Fitting a helical minibinder to ribosomal protein uS17

This site on the bacterial small ribosomal subunit protein uS17 posed a problem of mixed chemistry. Its strands and loops carried arginines and lysines interspersed with aliphatic and aromatic side chains, so a binder had to cover nonpolar surface without stranding the nearby charges. The starting design was a 70-residue minibinder that met the site with two helices. Every structure and binding outcome here was computed, and none was measured.

Target sequence: MSETTVERGTRKVRKGTVVSKSGDKSITVRVERRLLHPIYGKVVKTSKKFHAHDEANVAKVGDTVTIMETRPLSKTKRWRLVSVEEK

Starting binder sequence: SEDEKEDALEYLADDIIVFIRLSPLYFLEDVIESLKEGKESEEEFIRRIREKYTNAINMYINKLERILNQ

The predicted pose of the binder on its target:
Amino acid sequence: MSETTVERGTRKVRKGTVVSKSGDKSITVRVERRLLHPIYGKVVKTSKKFHAHDEANVAKVGDTVTIMETRPLSKTKRWRLVSVEEK
Amino acid sequence: SEDEKEDALEYLADDIIVFIRLSPLYFLEDVIESLKEGKESEEEFIRRIREKYTNAINMYINKLERILNQ
């Protein structure tokens, strides 16, 4: 049952590390996932890069950030910065 | 939604790729520990492996079905 009217579901949130900045207000965020091998139970890490918009231009390379799915800002930028985690 | 399905399918594909890439290595280690070192009989090993791999494949199929039926 939907709790909001317009969305097809909850907007996706990802947490990762800023690995680069590209132009003004654009960041690339690496999001890691932990997987368990289904037979042997060994932990495997894999990662994927996401392009996000940093409207306030506050994220720096190396920051741990949270990004959220948004309307497409370009062909590749469908995410926006929500917060930067304090260390 | 169609975007959510595509995202979930990409993650599932990544999971399957990891499984395919690492299963031969872990299987070789299992053969060494279980059969070469004599910790299981051949019959016990085959039964365990059949069960484990069948369950893993079913898990991936169930995930695919869940994604496609959302």

In the starting model, the binder's first helix lay along the target's strands, with Asp7, Glu10, Asp14, Asp15 and Glu29 forming salt bridges. Both helices met a target segment running from His37 through Pro38 and Ile39 to Tyr40.

With the starting design as the baseline, Phe19→Met and Phe27→Glu together sharply lowered predicted affinity. On the first helix, Phe19 had rested against target His37, Pro38 and Ile39, while Phe27 only grazed target Tyr40. The candidate could not be placed reliably. Losing the Phe19 ring was a plausible cause, but neither edit was tried alone.

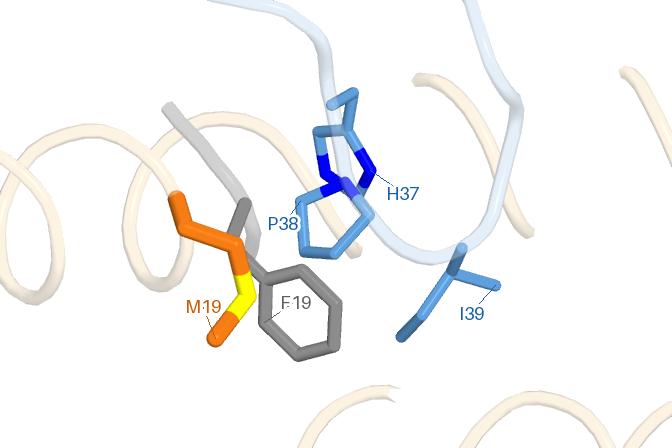
Phe19→Met beside target His37, Pro38 and Ile39, with the old side chain gray, the new one orange and target residues blue. Here and below, any dashes link polar atoms that lie close in one sampled model; the text goes by what most predictions agree on, which may be fewer bonds.

In silico, the Asp3→Thr candidate's affinity was about on par with the running best. Asp3, early in the first helix, had sat near the like charge of target Glu69. Threonine instead touched target Thr10 and hydrogen-bonded to the backbone there and at Gly9. Binder Glu10 traded target Lys48 for Lys12 and Arg14, and binder Tyr11 lost its hydrogen bond to that arginine. Gains and losses may have cancelled, and the edit was set aside.

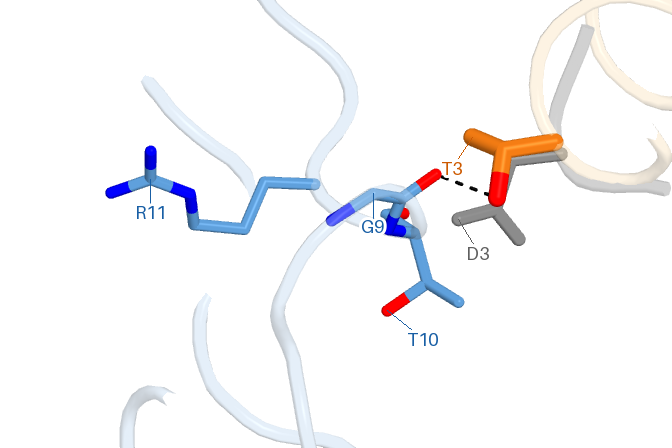
Asp3→Thr beside target Gly9, Thr10 and Arg11, with the old binder laid onto the new pose.

Carrying Met59→Phe, the binder was predicted to be weaker than the running best. Met59, on the second helix, had leaned on target Pro38, and the candidate had no dependable binding mode. A rigid ring may have fitted poorly where a flexible chain could adapt.

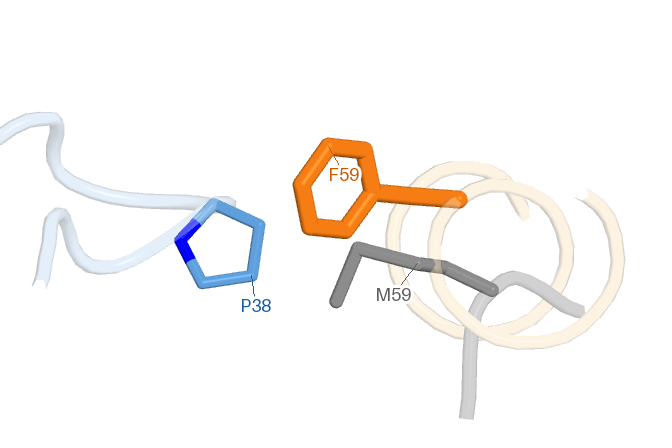
Met59→Phe beside target Pro38.

Versus the running best, the Glu4→Gln candidate was modelled as about an equally good binder and was not kept. The glutamate had only brushed target Gly9 and Lys12, and glutamine was just as marginal against target Thr10 and Glu69, so its charge probably mattered little.

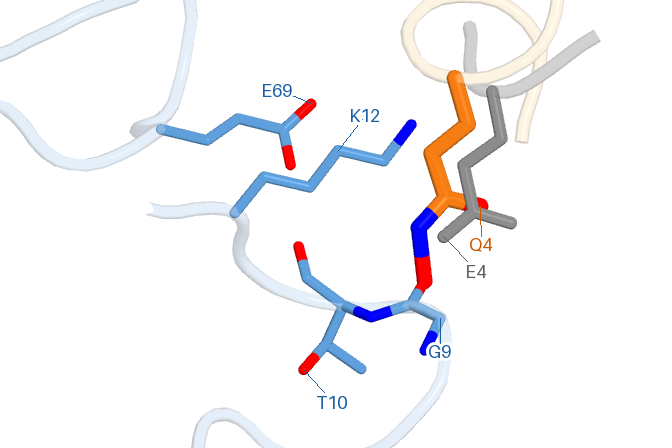
Glu4→Gln with target Gly9, Thr10, Lys12 and Glu69.

When Asp3→Thr, Glu4→Gln and Tyr26→Phe were combined, predicted binding went up, and this became the running best. Thr3 hydrogen-bonded to the target's Thr10 backbone and lay against Thr10 and Arg11, while Gln4 made no lasting contact. Phe26 kept the tyrosine's contacts with target His37, Tyr40 and Lys42, so the hydroxyl seemed dispensable. Binder Glu10 again switched to target Lys12 and Arg14. The first two edits had been neutral singly, but Tyr26→Phe was never isolated, so the gain belonged to the combination.

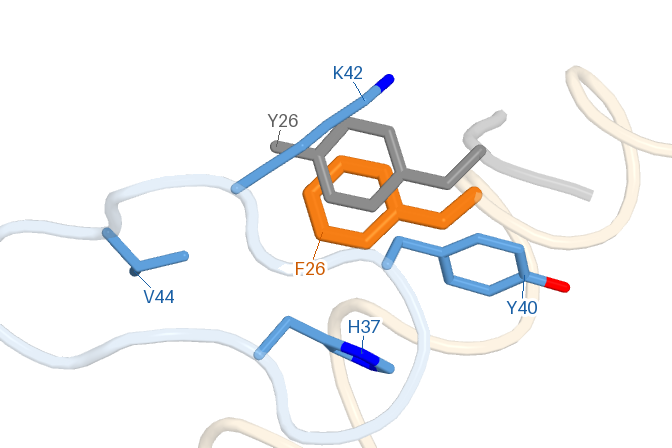
Tyr26→Phe with target His37, Tyr40, Lys42 and Val44.

With Asp15→Tyr, Ser23→His and Tyr60→Ile, the modelled complex seemed far more loosely bound. Asp15 had formed a salt bridge with target Arg33, Ser23 a hydrogen bond with target His37, and Tyr60 a contact with target Pro38. No trustworthy pose emerged, and the damage could not be assigned to any single edit.

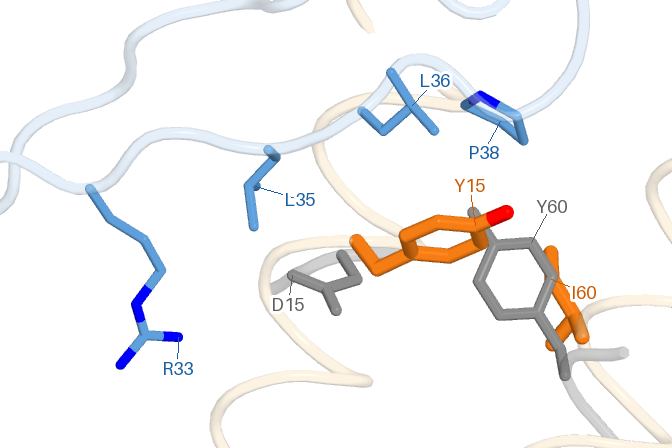
Asp15→Tyr and Tyr60→Ile with target Arg33, Leu35, Leu36 and Pro38.

Against the running best, Lys52→Leu lowered predicted affinity. On the second helix, old and new side chains both lay against target Ile39. Leucine would ordinarily suit such a neighbour, and the contacts did not explain the loss.

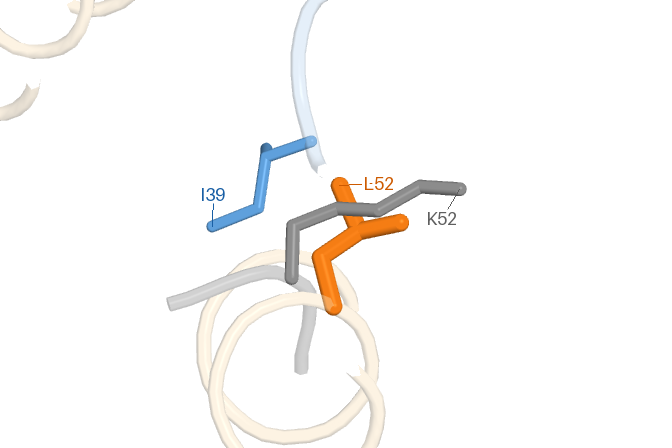
Lys52→Leu beside target Ile39.

For the candidate with Tyr11→His, Val18→Leu and Asp30→Glu, computed affinity declined steeply. Tyr11 had hydrogen-bonded to target Arg14 and lain along Arg33, Val18 had nestled against target Leu35 and Val44, and Asp30 had hydrogen-bonded to target Tyr40. Each edit looked mild but changed a side chain's reach, which a close fit might not tolerate. The pose was too uncertain to say more.

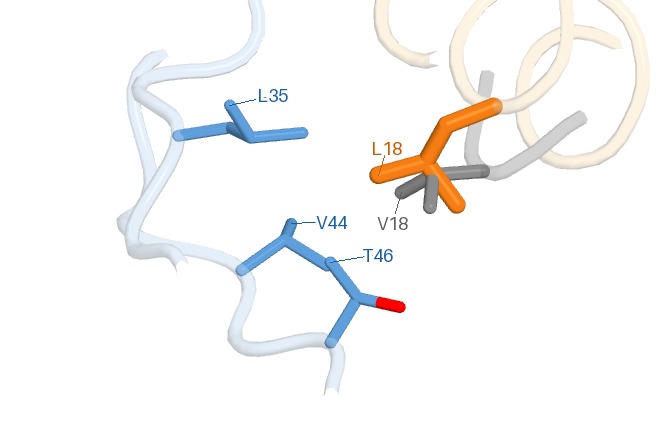
Val18→Leu with target Leu35, Val44 and Thr46.

Carrying Thr3→Gln, the binder was expected to be weaker than the running best. Glutamine gave up threonine's hold on target Thr10 and Arg11 and merely skimmed Glu69, while binder Asp7 lost its salt bridge to target Arg14. A short hydroxyl-bearing side chain apparently matched this loop better than a long amide.

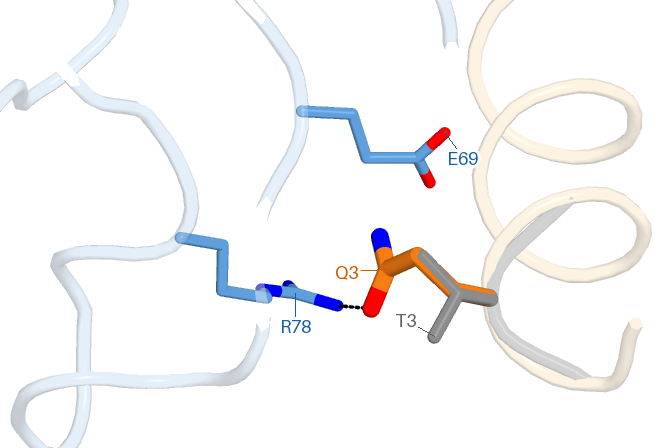
Thr3→Gln with target Glu69 and Arg78, the old binder laid onto the new pose.

Versus the running best, the Asp30→Ser candidate was predicted to be the weaker binder. Aspartate had both touched and hydrogen-bonded to target Tyr40, which serine hardly reached. A new backbone hydrogen bond between binder Phe27 and that tyrosine apparently failed to make up for the carboxylate.

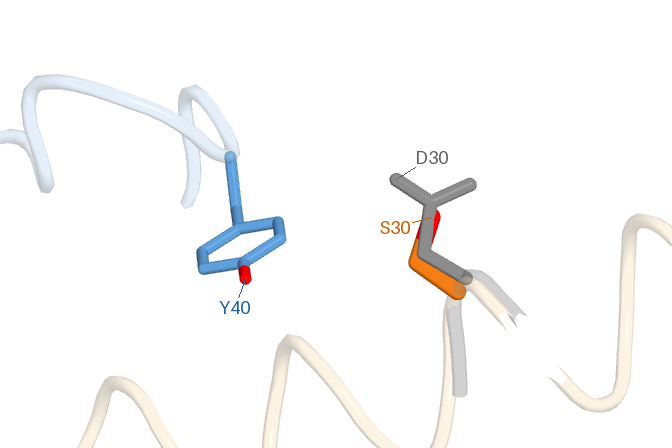
Asp30→Ser beside target Tyr40.

After Ser1→Ala, computed binding went down. The binder's N-terminal serine had made only glancing contact with target Thr10, and alanine made none that persisted. So small a difference offered no clear explanation.

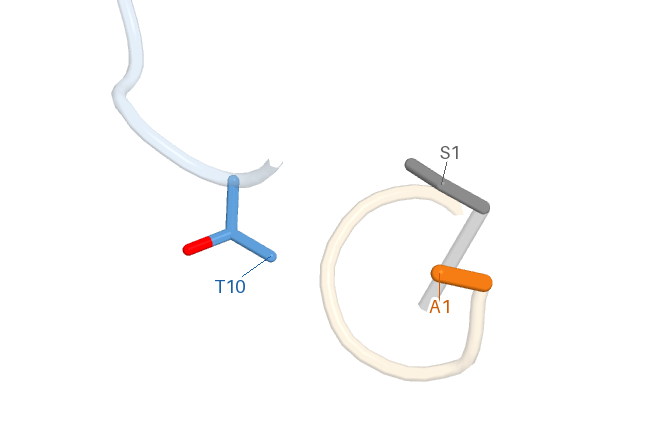
Ser1→Ala near target Thr10.

With Glu10→Leu, the predicted complex seemed more loosely bound. The glutamate's salt bridges to target Lys12 and Arg14 gave way to a faint contact with Lys48, and binder Thr3 no longer rested on target Thr10. This basic patch probably needed a countercharge, which leucine could not supply.

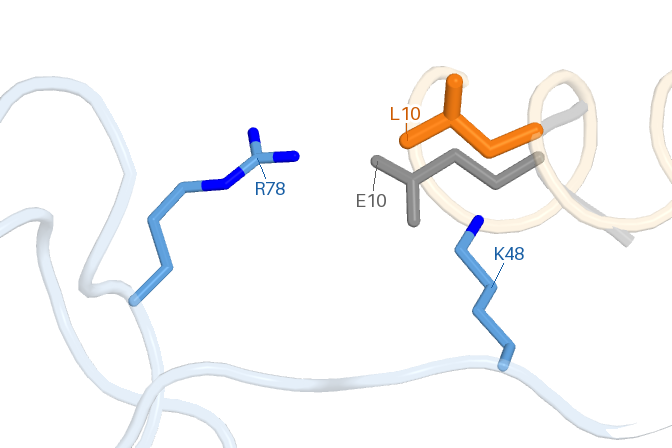
Glu10→Leu with target Lys48 and Arg78, the old binder laid onto the new pose.

With the running best as the baseline, Asp14→Trp greatly raised predicted affinity and was carried forward. The aspartate, midway along the first helix, had paired with target Lys48. Tryptophan spread across target Val31, Arg33, Thr46, Ser47 and Lys48 and hydrogen-bonded to Thr46, although binder Asp15 lost touch with target Leu35. Arginine and lysine have long hydrocarbon stems, and with the valine and threonine these probably made a good bed for an indole. Burying that surface appeared to be worth much more than the salt bridge.

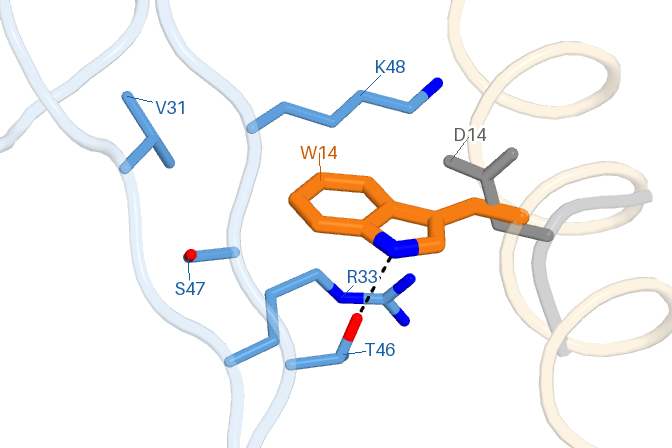
Asp14→Trp with target Val31, Arg33, Thr46, Ser47 and Lys48.

In silico, the Leu25→Ile candidate's affinity was roughly level with the new running best, which stayed in place. Neither side chain at this first-helix position engaged the target consistently.

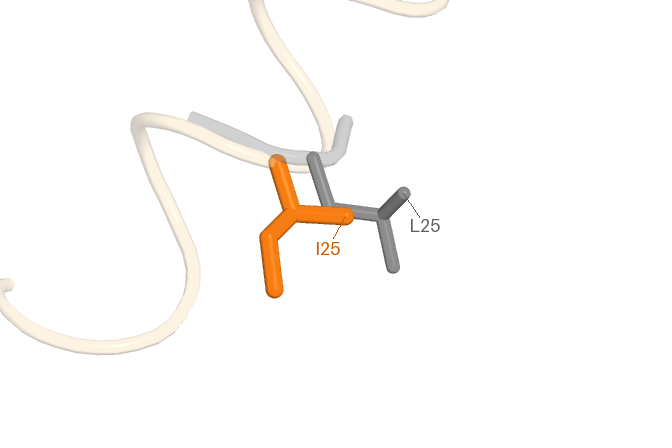
Leu25→Ile, with no target residue close enough to draw.

Carrying Lys52→Tyr, the binder was predicted to be far weaker than the running best. Lysine had lain against target Ile39, whereas the candidate found no convincing placement. Since leucine had also lost ground here, the position may have depended on lysine's charge or its slender, flexible shape.

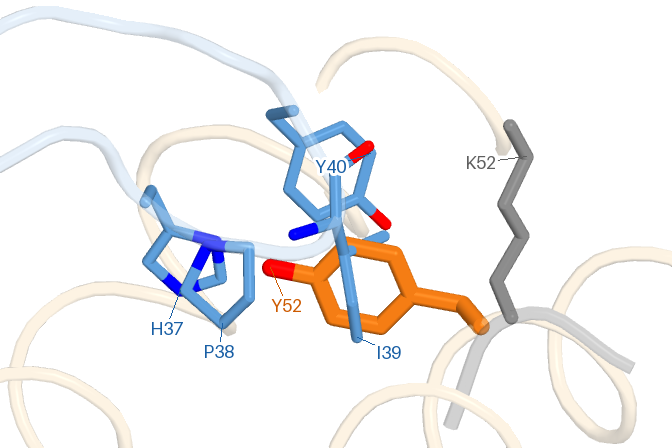
Lys52→Tyr with target His37, Pro38, Ile39 and Tyr40, the candidate laid onto the earlier design's pose.

Versus the running best, the Thr54→Ile candidate was computed to bind about equally well and was not adopted. This second-helix position stayed clear of the interface with either residue.

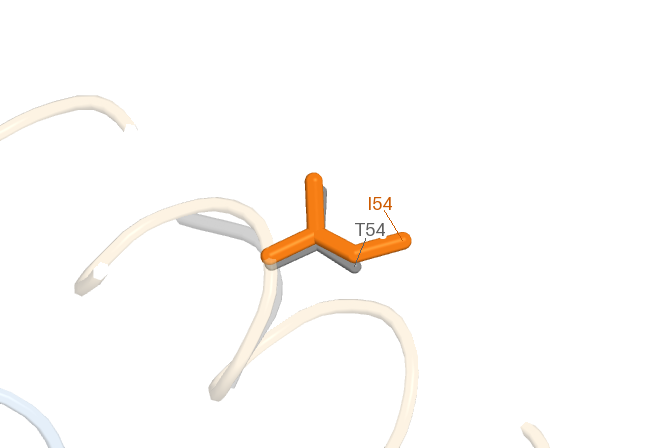
Thr54→Ile, with no target residue near enough to show.

After Leu22→Lys and Leu25→Ile together, predicted binding went up, and both edits were kept. Lys22 lay against target Val44 as leucine had, and Ile25 remained off the interface. Because Leu25→Ile alone had been neutral on the same background, the lysine was the likelier contributor. Its stem could preserve nonpolar contact while its amine stayed solvated, but the contacts did not account for the gain.

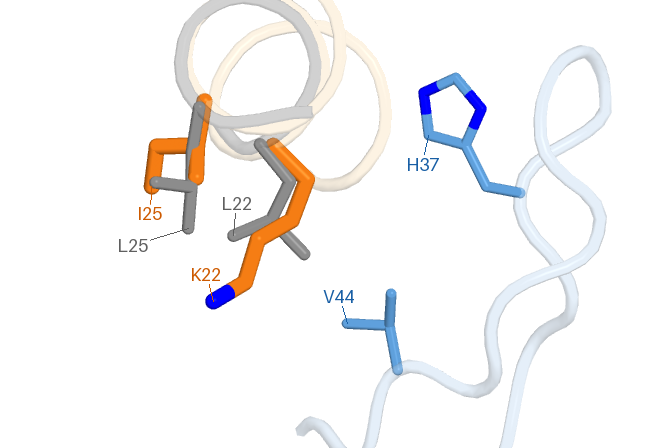
Leu22→Lys and Leu25→Ile with target His37 and Val44.

With Thr3→Ile, Ala56→His and Tyr60→His, the modelled complex seemed much more loosely bound. Thr3 had sat against target Thr10, Arg11 and Lys12, Ala56 against target Pro38 and Ile39, and Tyr60 against that same proline. The candidate's position was unresolved. Crowding at position 56 or loss of the threonine hydroxyl could have contributed, but the edits were not separated.

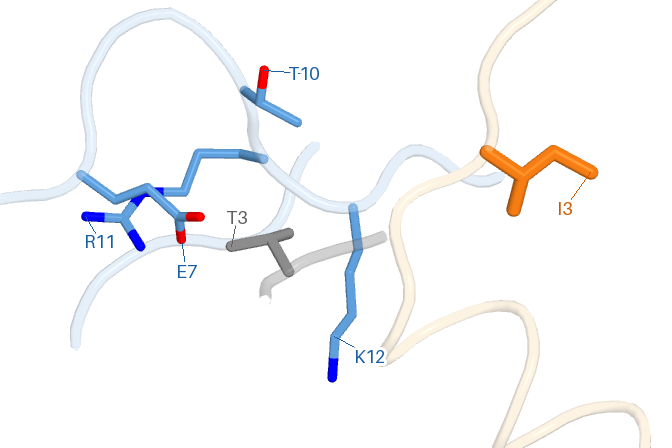
Thr3→Ile with target Glu7, Thr10, Arg11 and Lys12, the candidate laid onto the earlier design's pose.

The best design overall carried Asp3→Thr, Glu4→Gln, Asp14→Trp, Leu22→Lys, Leu25→Ile and Tyr26→Phe. It was predicted to bind far better than the start, with a confidently modelled interface.

Final binder sequence: SETQKEDALEYLAWDIIVFIRKSPIFFLEDVIESLKEGKESEEEFIRRIREKYTNAINMYINKLERILNQ

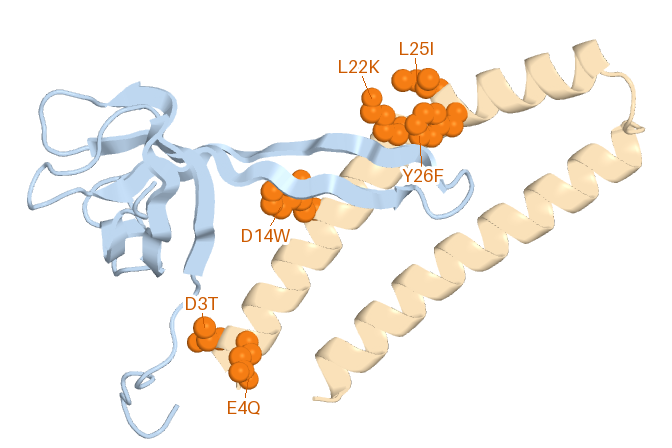
The final complex, with the target pale blue, the binder pale orange and side chains that differ from the start as orange spheres.

The predictions favored a binder that paired with the target's charges while covering the nonpolar surface between them. The clearest preference was for tryptophan at binder position 14, over the strands around target Val31 and Thr46. Binder Glu10 did better than leucine near target Lys12 and Arg14, and acids at binder positions 6, 7, 15 and 29 supplied further salt bridges. Toward the ends of the first helix, the models preferred threonine to glutamine at position 3, and aspartate to serine at 30. Between them, the best design kept compact Val18, aromatic Tyr11, Phe19 and Phe26, hydrogen-bonding Ser23 and the long chain of Lys22, although these were only varied in combinations.

Around target Pro38 and Ile39, the predictions favored keeping flexible Lys52 and Met59 on the binder and, less certainly, small Ala56 and aromatic Tyr60. They argued against rings at positions 52 and 59, leucine at 52, and alanine in place of Ser1. Added hydrophobicity alone was no recipe for predicted affinity: it paid most clearly where the new side chain found both a broad surface and a hydrogen-bond partner.